Designing a minibinder against a Sporomusa STAS domain-containing protein

The starting design was a 66-residue minibinder that laid one strand and one helix against a STAS domain-containing protein from Sporomusa.

Target sequence: MTLQIRSNEEKVDLLIEGDIYEEHAECLRDMTFSYARRGIKKLDIQLCSTYYISSKGKQCLRLMKDTLDGQGVQVLFKPKL

Starting binder sequence: GKKKKRSLTIIFQIGGISLKISQENAGESFESFKRRAIEILRRLGASPEAVREVLRILKPFKKYFF

Predicted starting complex, target first:
């Protein structure tokens, strides 16, 4: 997995290349939760060359989005999960 | 059979700094990976704040390493 991170005071852009397994999703979840605690309100997550996402990985990412949405943090996946 | 280890590459584009760091080998420790990232940041002239930000971003990935 390759993770590219661009951030400013309001927004974080993540570009993820390659397949996503549950350990990747867990790390991403914890990283995005840390950003939210620091006041980030928007995360754009672009998936490139992602041919496989494990079932548990996908569930983790969906729960991450739902949790952050409940905290007022907008998470957008491109493409949609 | 053992689970195949997947390499990790992180590219930071923060504070006018562009840093690419890849896991050197499948057995590299998180401390080694972190130390290499700090060394590159120092060579790039990164501020102490930029170094702290990178370390903060890296912390959740500790569990990805052995």
């Amino acid at each position: 997995m390759t993770l590219q991170i661009r951030s400013n005071e309001e927004k974080v852009d993540l570009l993820i290349e390659g397949d996503i397994y549950e350990e990747h999703a867990e790390c991403l979840r914890d990283m995005t939760f840390s950003y939210a605690r620091r006041g980030i309100k928007k995360l754009d997550i672009q998936l490139c060359s992602t041919y496989y996402i494990s079932s548990k990985g996908k569930q983790c990412l969906r729960l991450m989005k739902d949790t952050l949405d409940g905290q007022g943090v907008q998470v957008l996946f491109k493409p949609k999960l | 059979g053992k689970k195949k280890k997947r390499s990790l590459t992180i590219i930071f584009q923060i504070g006018g700094i562009s840093l690419k760091i890849s896991q050197e080998n499948a057995g590299e420790s998180f401390e080694s990976f972190k130390r290499r990232a700090i060394e590159i940041l120092r060579r790039l002239g990164a501020s102490p704040e930029a170094v702290r930000e990178v370390l903060r971003i890296l912390k959740p990935f500790k569990k990805y390493f052995f």

All complexes described here were modeled, and all binding outcomes were predicted from those models rather than measured.

The binder's first strand paired with the target's N-terminal strand, with backbone hydrogen bonds joining binder S7, T9, I11 and Q13 to target M1, L3 and I5. Alongside it, the binder's second helix rested on a target helix. There, binder I57, P60 and F61 covered a largely nonpolar patch around target C27 and M31, flanked by salt bridges from binder E53 to target R38 and from binder K63 to target D30. Each variant was made from, and compared with, the best design up to that point, called the parent sequence.

1. I11Q/Q13V reduced predicted binding. Both strand positions kept their backbone pairing, and the new Q11 hydrogen-bonded to target Q4. Valine at 13, however, could not make the side-chain hydrogen bonds that glutamine had made to target Q4 and R6. That loss was a plausible cause, although the two mutations were not separated.

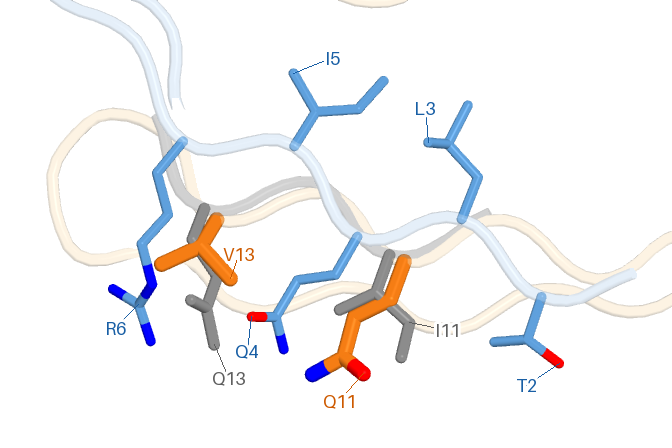
I11Q/Q13V beside target T2 through R6, with old side chains in gray, new ones in orange and target residues in blue. Each close-up shows one of several predicted models, with close polar atoms joined by dashes; the text counts only contacts that most of the models share.

2. K3R/T9Q/I57L scored far below the parent sequence. Binder K3 had made no lasting contact, but T9 had lain against target T2 within the paired strand, and I57 against target M31 and Y35. The variant could not be placed reliably on the target, so its contacts offered no explanation.

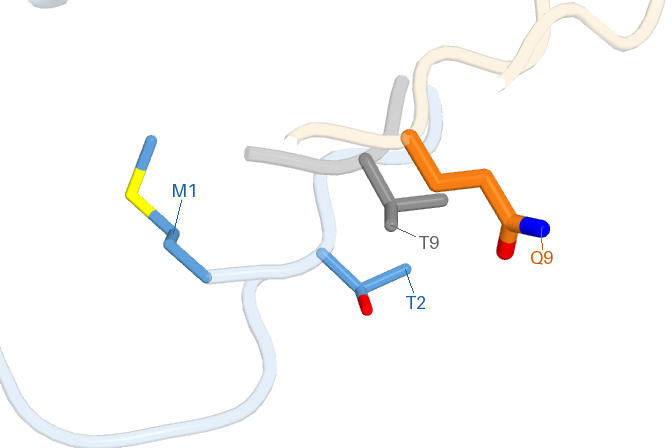
The T9Q mutation beside target M1 and T2.

3. With K3N/I11K, predicted affinity was lower. In the binder's N-terminal loop, N3 reached target Y21, while K11 preserved the backbone pairing and the contact with target Q4. Binder Q13 lost its hydrogen bond to that same glutamine. Beta-branched isoleucine favors a strand more than lysine does, which may also have mattered.

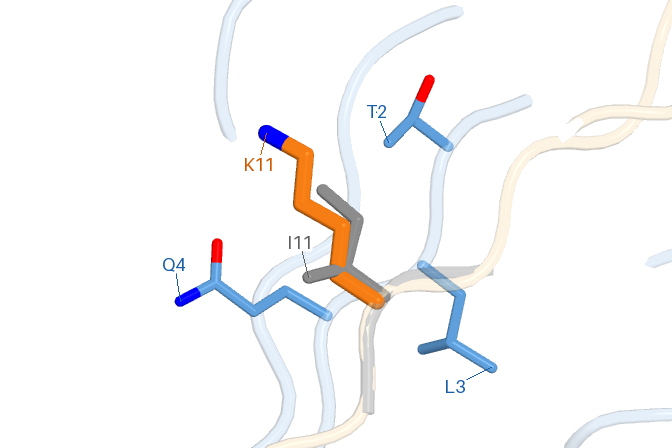
The I11K mutation near target T2, L3 and Q4.

4. I11P/F12L/P60I left predicted binding about unchanged, and the parent sequence was retained. The binder shifted, and its strand positions 11 and 12 lost their hold on the target, consistent with proline lacking the amide hydrogen needed for pairing. On the helix, I60 touched target C27 as well as D30 and M31. Gains along the helix may have offset losses along the strand.

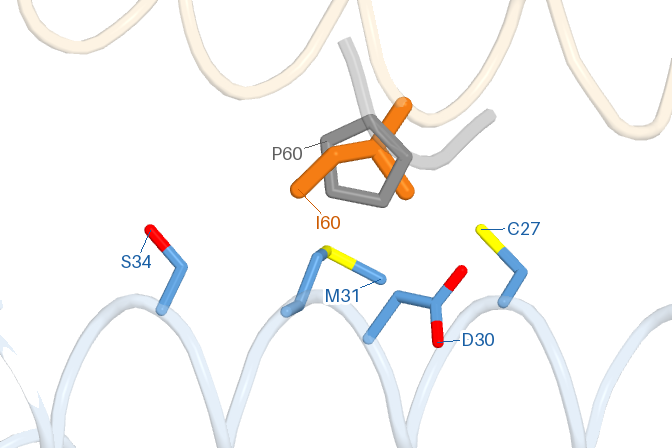
The P60I mutation with target C27, D30, M31 and S34.

5. T9Y/I11V greatly reduced predicted binding. Both positions had paired with the target strand, and no dependable arrangement emerged for the variant. As in variant 2, a larger residue had replaced binder T9, suggesting that bulk was poorly tolerated beside target T2, though neither variant changed that position alone.

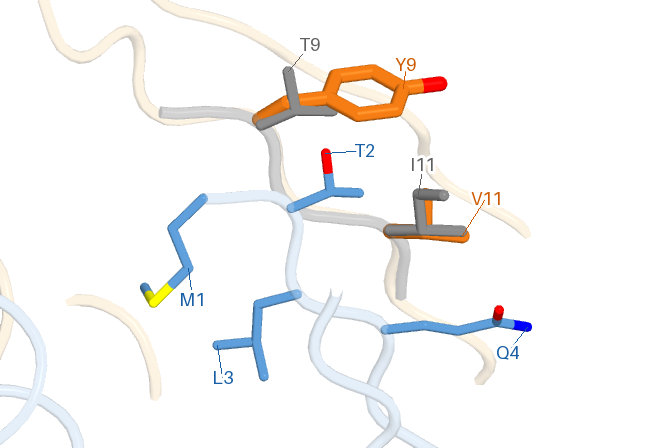
T9Y/I11V alongside target M1 through Q4.

6. S7E/E53L scored below the parent sequence. Binder loop position 7 lost its backbone hydrogen bond to target M1. Leucine at helix position 53 still lay against target R38 but had no charge with which to keep the salt bridge. Either loss could have contributed.

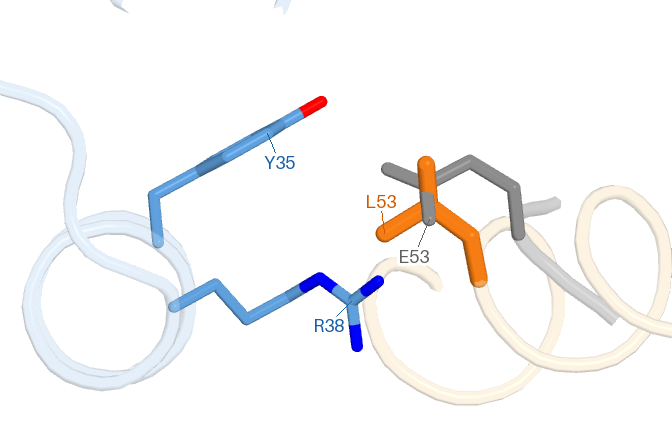
The E53L mutation near target Y35 and R38.

7. I14R improved predicted binding and was carried forward. Isoleucine at this strand position had only grazed target I5 and S7, whereas arginine hydrogen-bonded to target S7 and rested against N8. Binder Q13 extended the backbone pairing to target S7, and binder E53 also bonded to that serine. A long polar side chain appeared to suit the polar end of the target strand, and here the gain belonged to a single mutation.

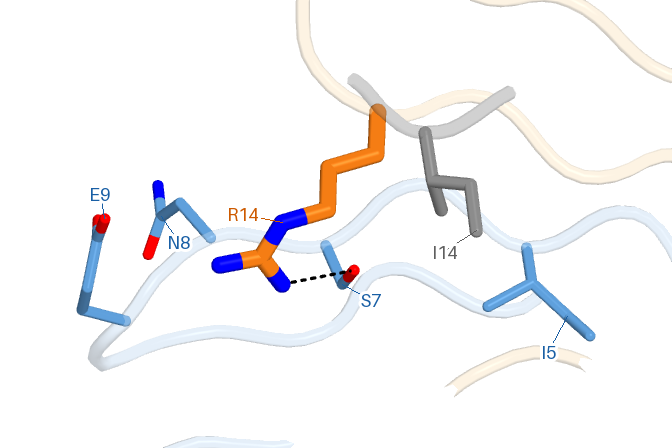
The I14R mutation with target I5, S7, N8 and E9.

8. For S7K/P60I, predicted affinity was higher, and the variant became the parent sequence. Binder K7 kept the backbone bond to target M1. I60 covered the same target residues that proline had, C27, D30 and M31, while binder F61 regained contact with target M31 and binder I57 lost it. Isoleucine may have offered more nonpolar surface and a more regular helix, but its contribution was not separated from that of K7.

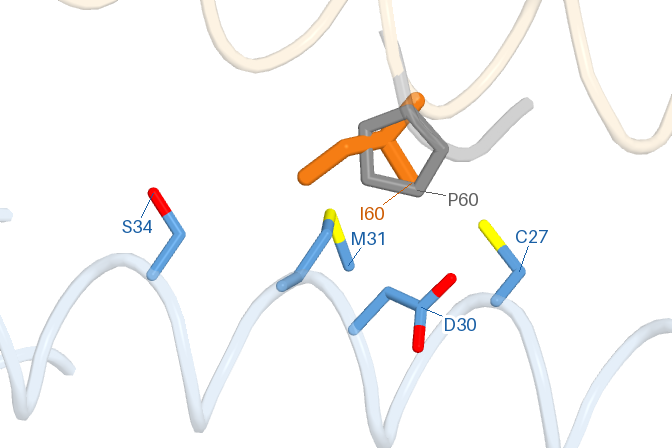
The P60I mutation facing target C27, D30, M31 and S34.

9. K7R/I11R/Q13S lowered predicted affinity. Binder positions 7 and 11 no longer held steady contacts, and the short S13 only brushed target R6, to which glutamine had hydrogen-bonded. Backbone pairing disappeared at all the mutated positions, pointing to a loosened strand.

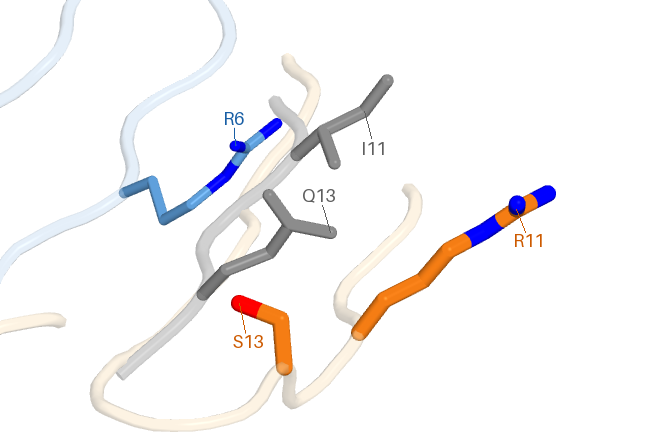
I11R/Q13S near target R6, with the old binder superimposed on the new pose.

10. E53I/F61K/F65D scored far below the parent sequence, and the model settled on no reliable complex. Binder E53 had hydrogen-bonded to target S7 and Y35. Binder F61 had nestled against target L3, C27 and M31, and binder F65 against target M1, H24 and C27. Placing charges on this largely nonpolar surface was probably costly, as the loss of the glutamate's bonds may have been.

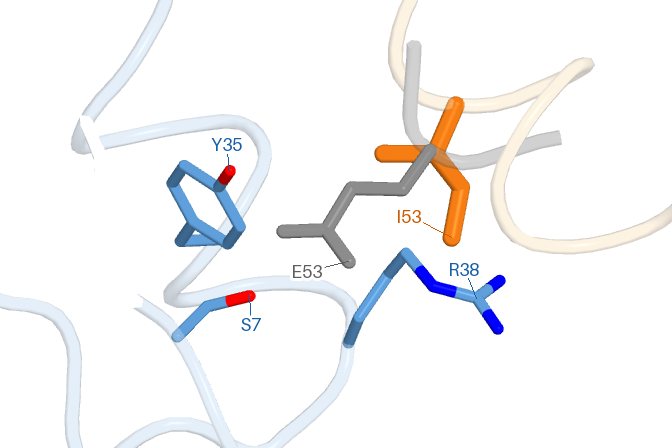
E53I near target S7, Y35 and R38, with the variant superimposed on the earlier design's pose.

11. With K5Y/Q13L, predicted binding was reduced. In the binder loop, Y5 gained a hydrogen bond to target E23 and contact with H24. L13 preserved the backbone pairing but gave up the side-chain bonds to target Q4 and R6. Together with variants 1 and 9, this suggested that glutamine's reach and polar tip both mattered.

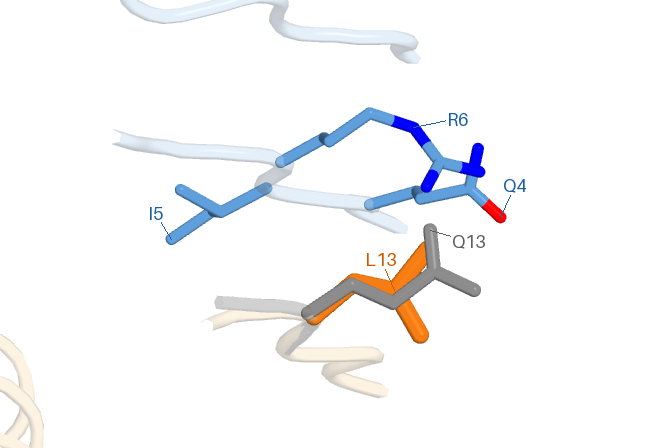
The Q13L mutation beside target Q4, I5 and R6.

12. R35N left predicted affinity essentially unchanged and was not kept. This position lay in the binder's first helix, where neither arginine nor asparagine engaged the target.

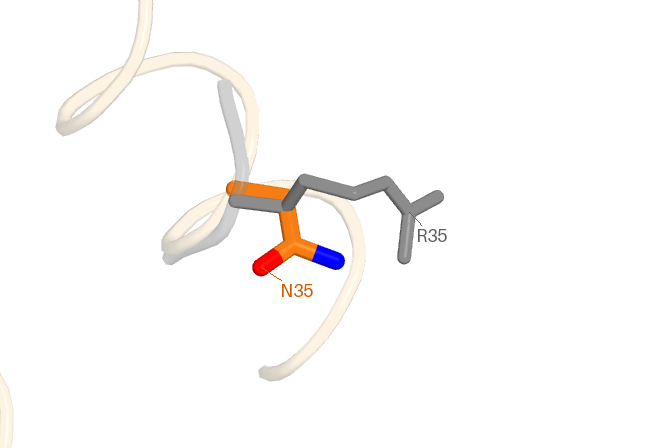
The R35N mutation, with no target residue near enough to be drawn.

13. R14K/R56E/F65P scored below the parent sequence. K14 lost arginine's hydrogen bond to target S7. E56 removed a positive charge from beside target R38 but scarcely reached that residue and formed no salt bridge. P65 touched target E23 in place of M1, H24 and C27. Any relief of charge repulsion was apparently outweighed by the contacts given up.

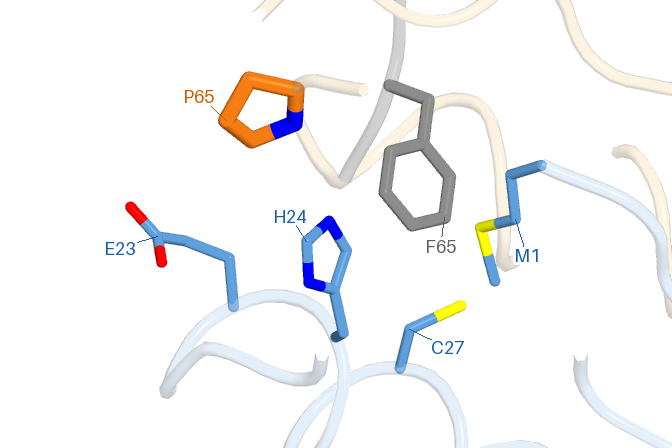
The F65P mutation with target M1, E23, H24 and C27.

14. For I11P/F65M, predicted affinity was much lower. P11 again lost the strand pairing, and the binder shifted so that its I17 and L19 paired with target S7 and I5. M65 kept contact with target H24 and C27 but not M1. Proline at 11 had been tolerated in variant 4, perhaps because P60I arrived with it and compensated, whereas this parent sequence already contained I60.

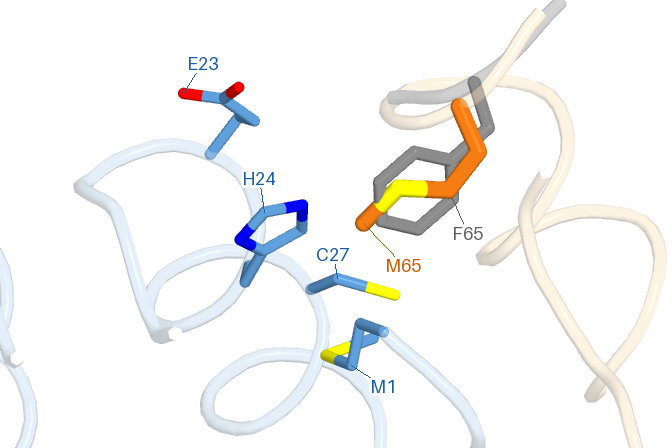
The F65M mutation near target M1, E23, H24 and C27.

15. R14Y/V51T reduced predicted binding. Y14 lay against target S7 without arginine's hydrogen bond or its contact with target N8. Binder E53 also traded its bonds to target S7 and Y35 for a salt bridge with R38. Since binder position 51 made no steady contact before or after, the loss of R14 was the likelier cause.

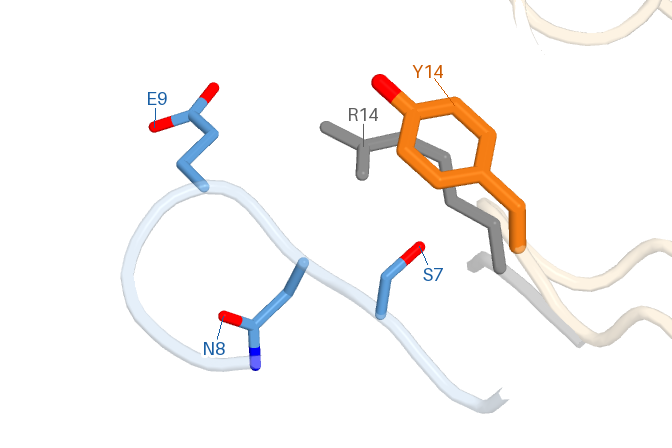
The R14Y mutation beside target S7, N8 and E9.

16. K3H/G27S/Y64I scored above the parent sequence and replaced it. Binder H3 gained contact with target Y21, while binder S27 stayed out of the interface. In the parent, Y64 had lain against target E26, C27 and D30 and hydrogen-bonded to R29 and D30; the smaller I64 sat against target E23, H24 and C27. Binder R6 also gained hydrogen bonds to target H24 and the backbone of D19. A better fit of the helix end, the loop or both could have explained the gain.

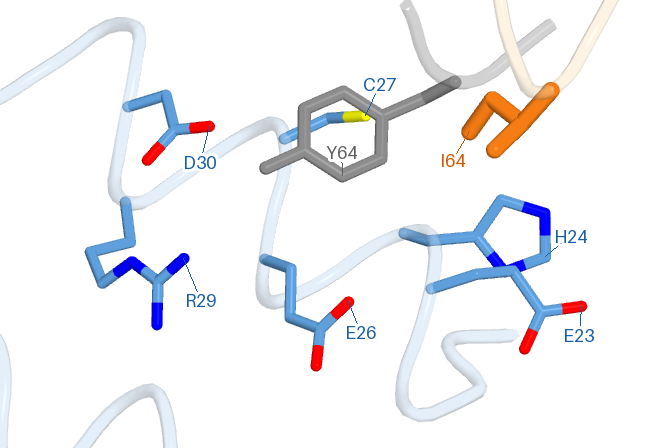
The Y64I mutation among target E23, H24, E26, C27, R29 and D30.

17. K7R/L8M/F65L gave a lower predicted affinity. Binder R7 and M8 preserved the existing contacts with target M1 and L3, respectively. L65, however, lost the contact that phenylalanine had made with target M1, suggesting that the larger aromatic ring was useful at the end of the helix.

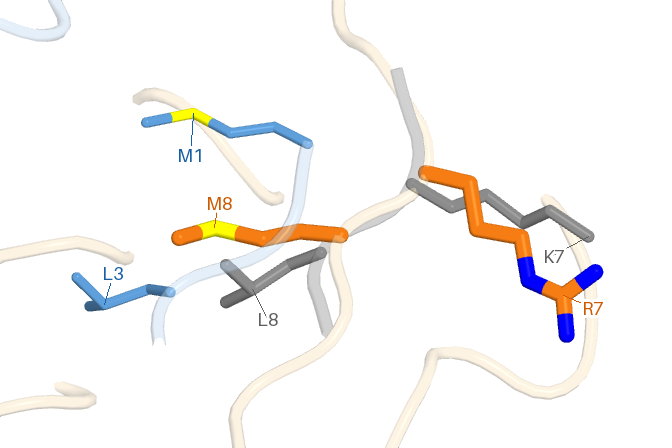
K7R/L8M beside target M1 and L3.

18. T9S/R56W scored about level with the parent sequence and was not adopted. The small S9 kept threonine's backbone pairing and its contact with target T2. W56 removed the like-charge approach to target R38 and lay across target M31, S34 and Y35, while binder F61 lost contact with target L28. The new contacts brought no net predicted benefit.

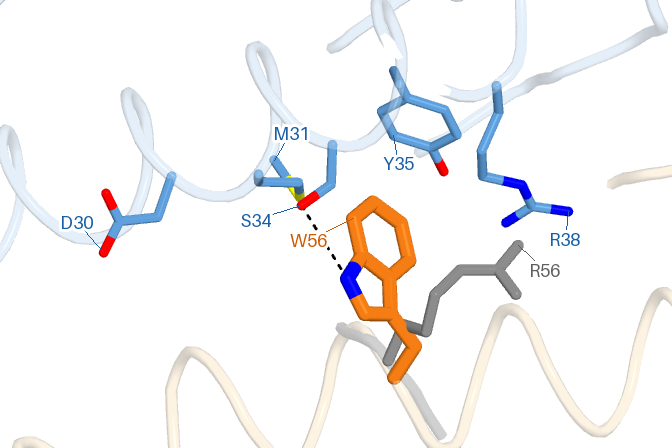
The R56W mutation with target D30, M31, S34, Y35 and R38.

The best design overall was variant 16, which carried K3H/S7K/I14R/G27S/P60I/Y64I relative to the start. It scored far above the starting design, and its interface was modeled with confidence.

Final binder sequence: GKHKKRKLTIIFQRGGISLKISQENASESFESFKRRAIEILRRLGASPEAVREVLRILKIFKKIFF

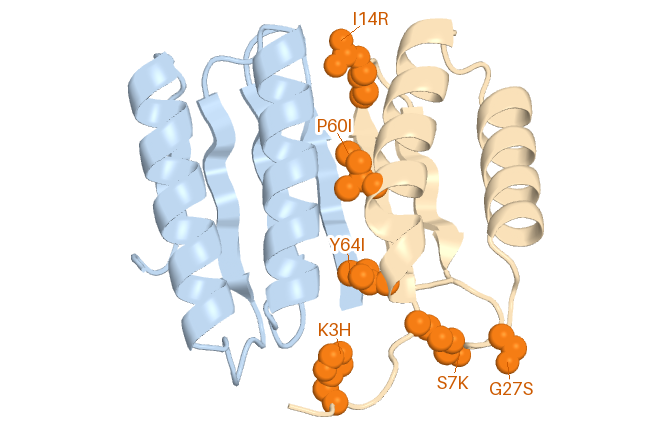
The final complex, with the target in pale blue, the binder in pale orange and side chains that differ from the start as orange spheres.

The predictions favored a binder that paired with the target's N-terminal strand while covering the neighboring helix. Binder positions 7, 9, 11 and 13 supplied the backbone bonds to target M1, L3, I5 and S7. The preferred side chains were a small threonine or serine at 9, isoleucine at 11 and glutamine at 13. Arginine at 14, which in the final model hydrogen-bonded to target S7 and N8 and formed a salt bridge with E9, had the firmest support. The other preferences were inferred from combined mutations.

On the binder helix, the predictions favored isoleucine at 57, 60 and 64 and phenylalanine at 61 over the surface around target C27 and M31, with phenylalanine at 65 against target M1. Glutamate at 53 bridged target S7 and Y35 at one edge, and binder loop residues H3 and R6 met target Y21, D19 and H24 at the other. The models argued against bulky residues at binder position 9, proline in the paired strand, removal of the hydrogen-bonding side chains at 13, 14 and 53, and charges in place of the phenylalanines at 61 and 65.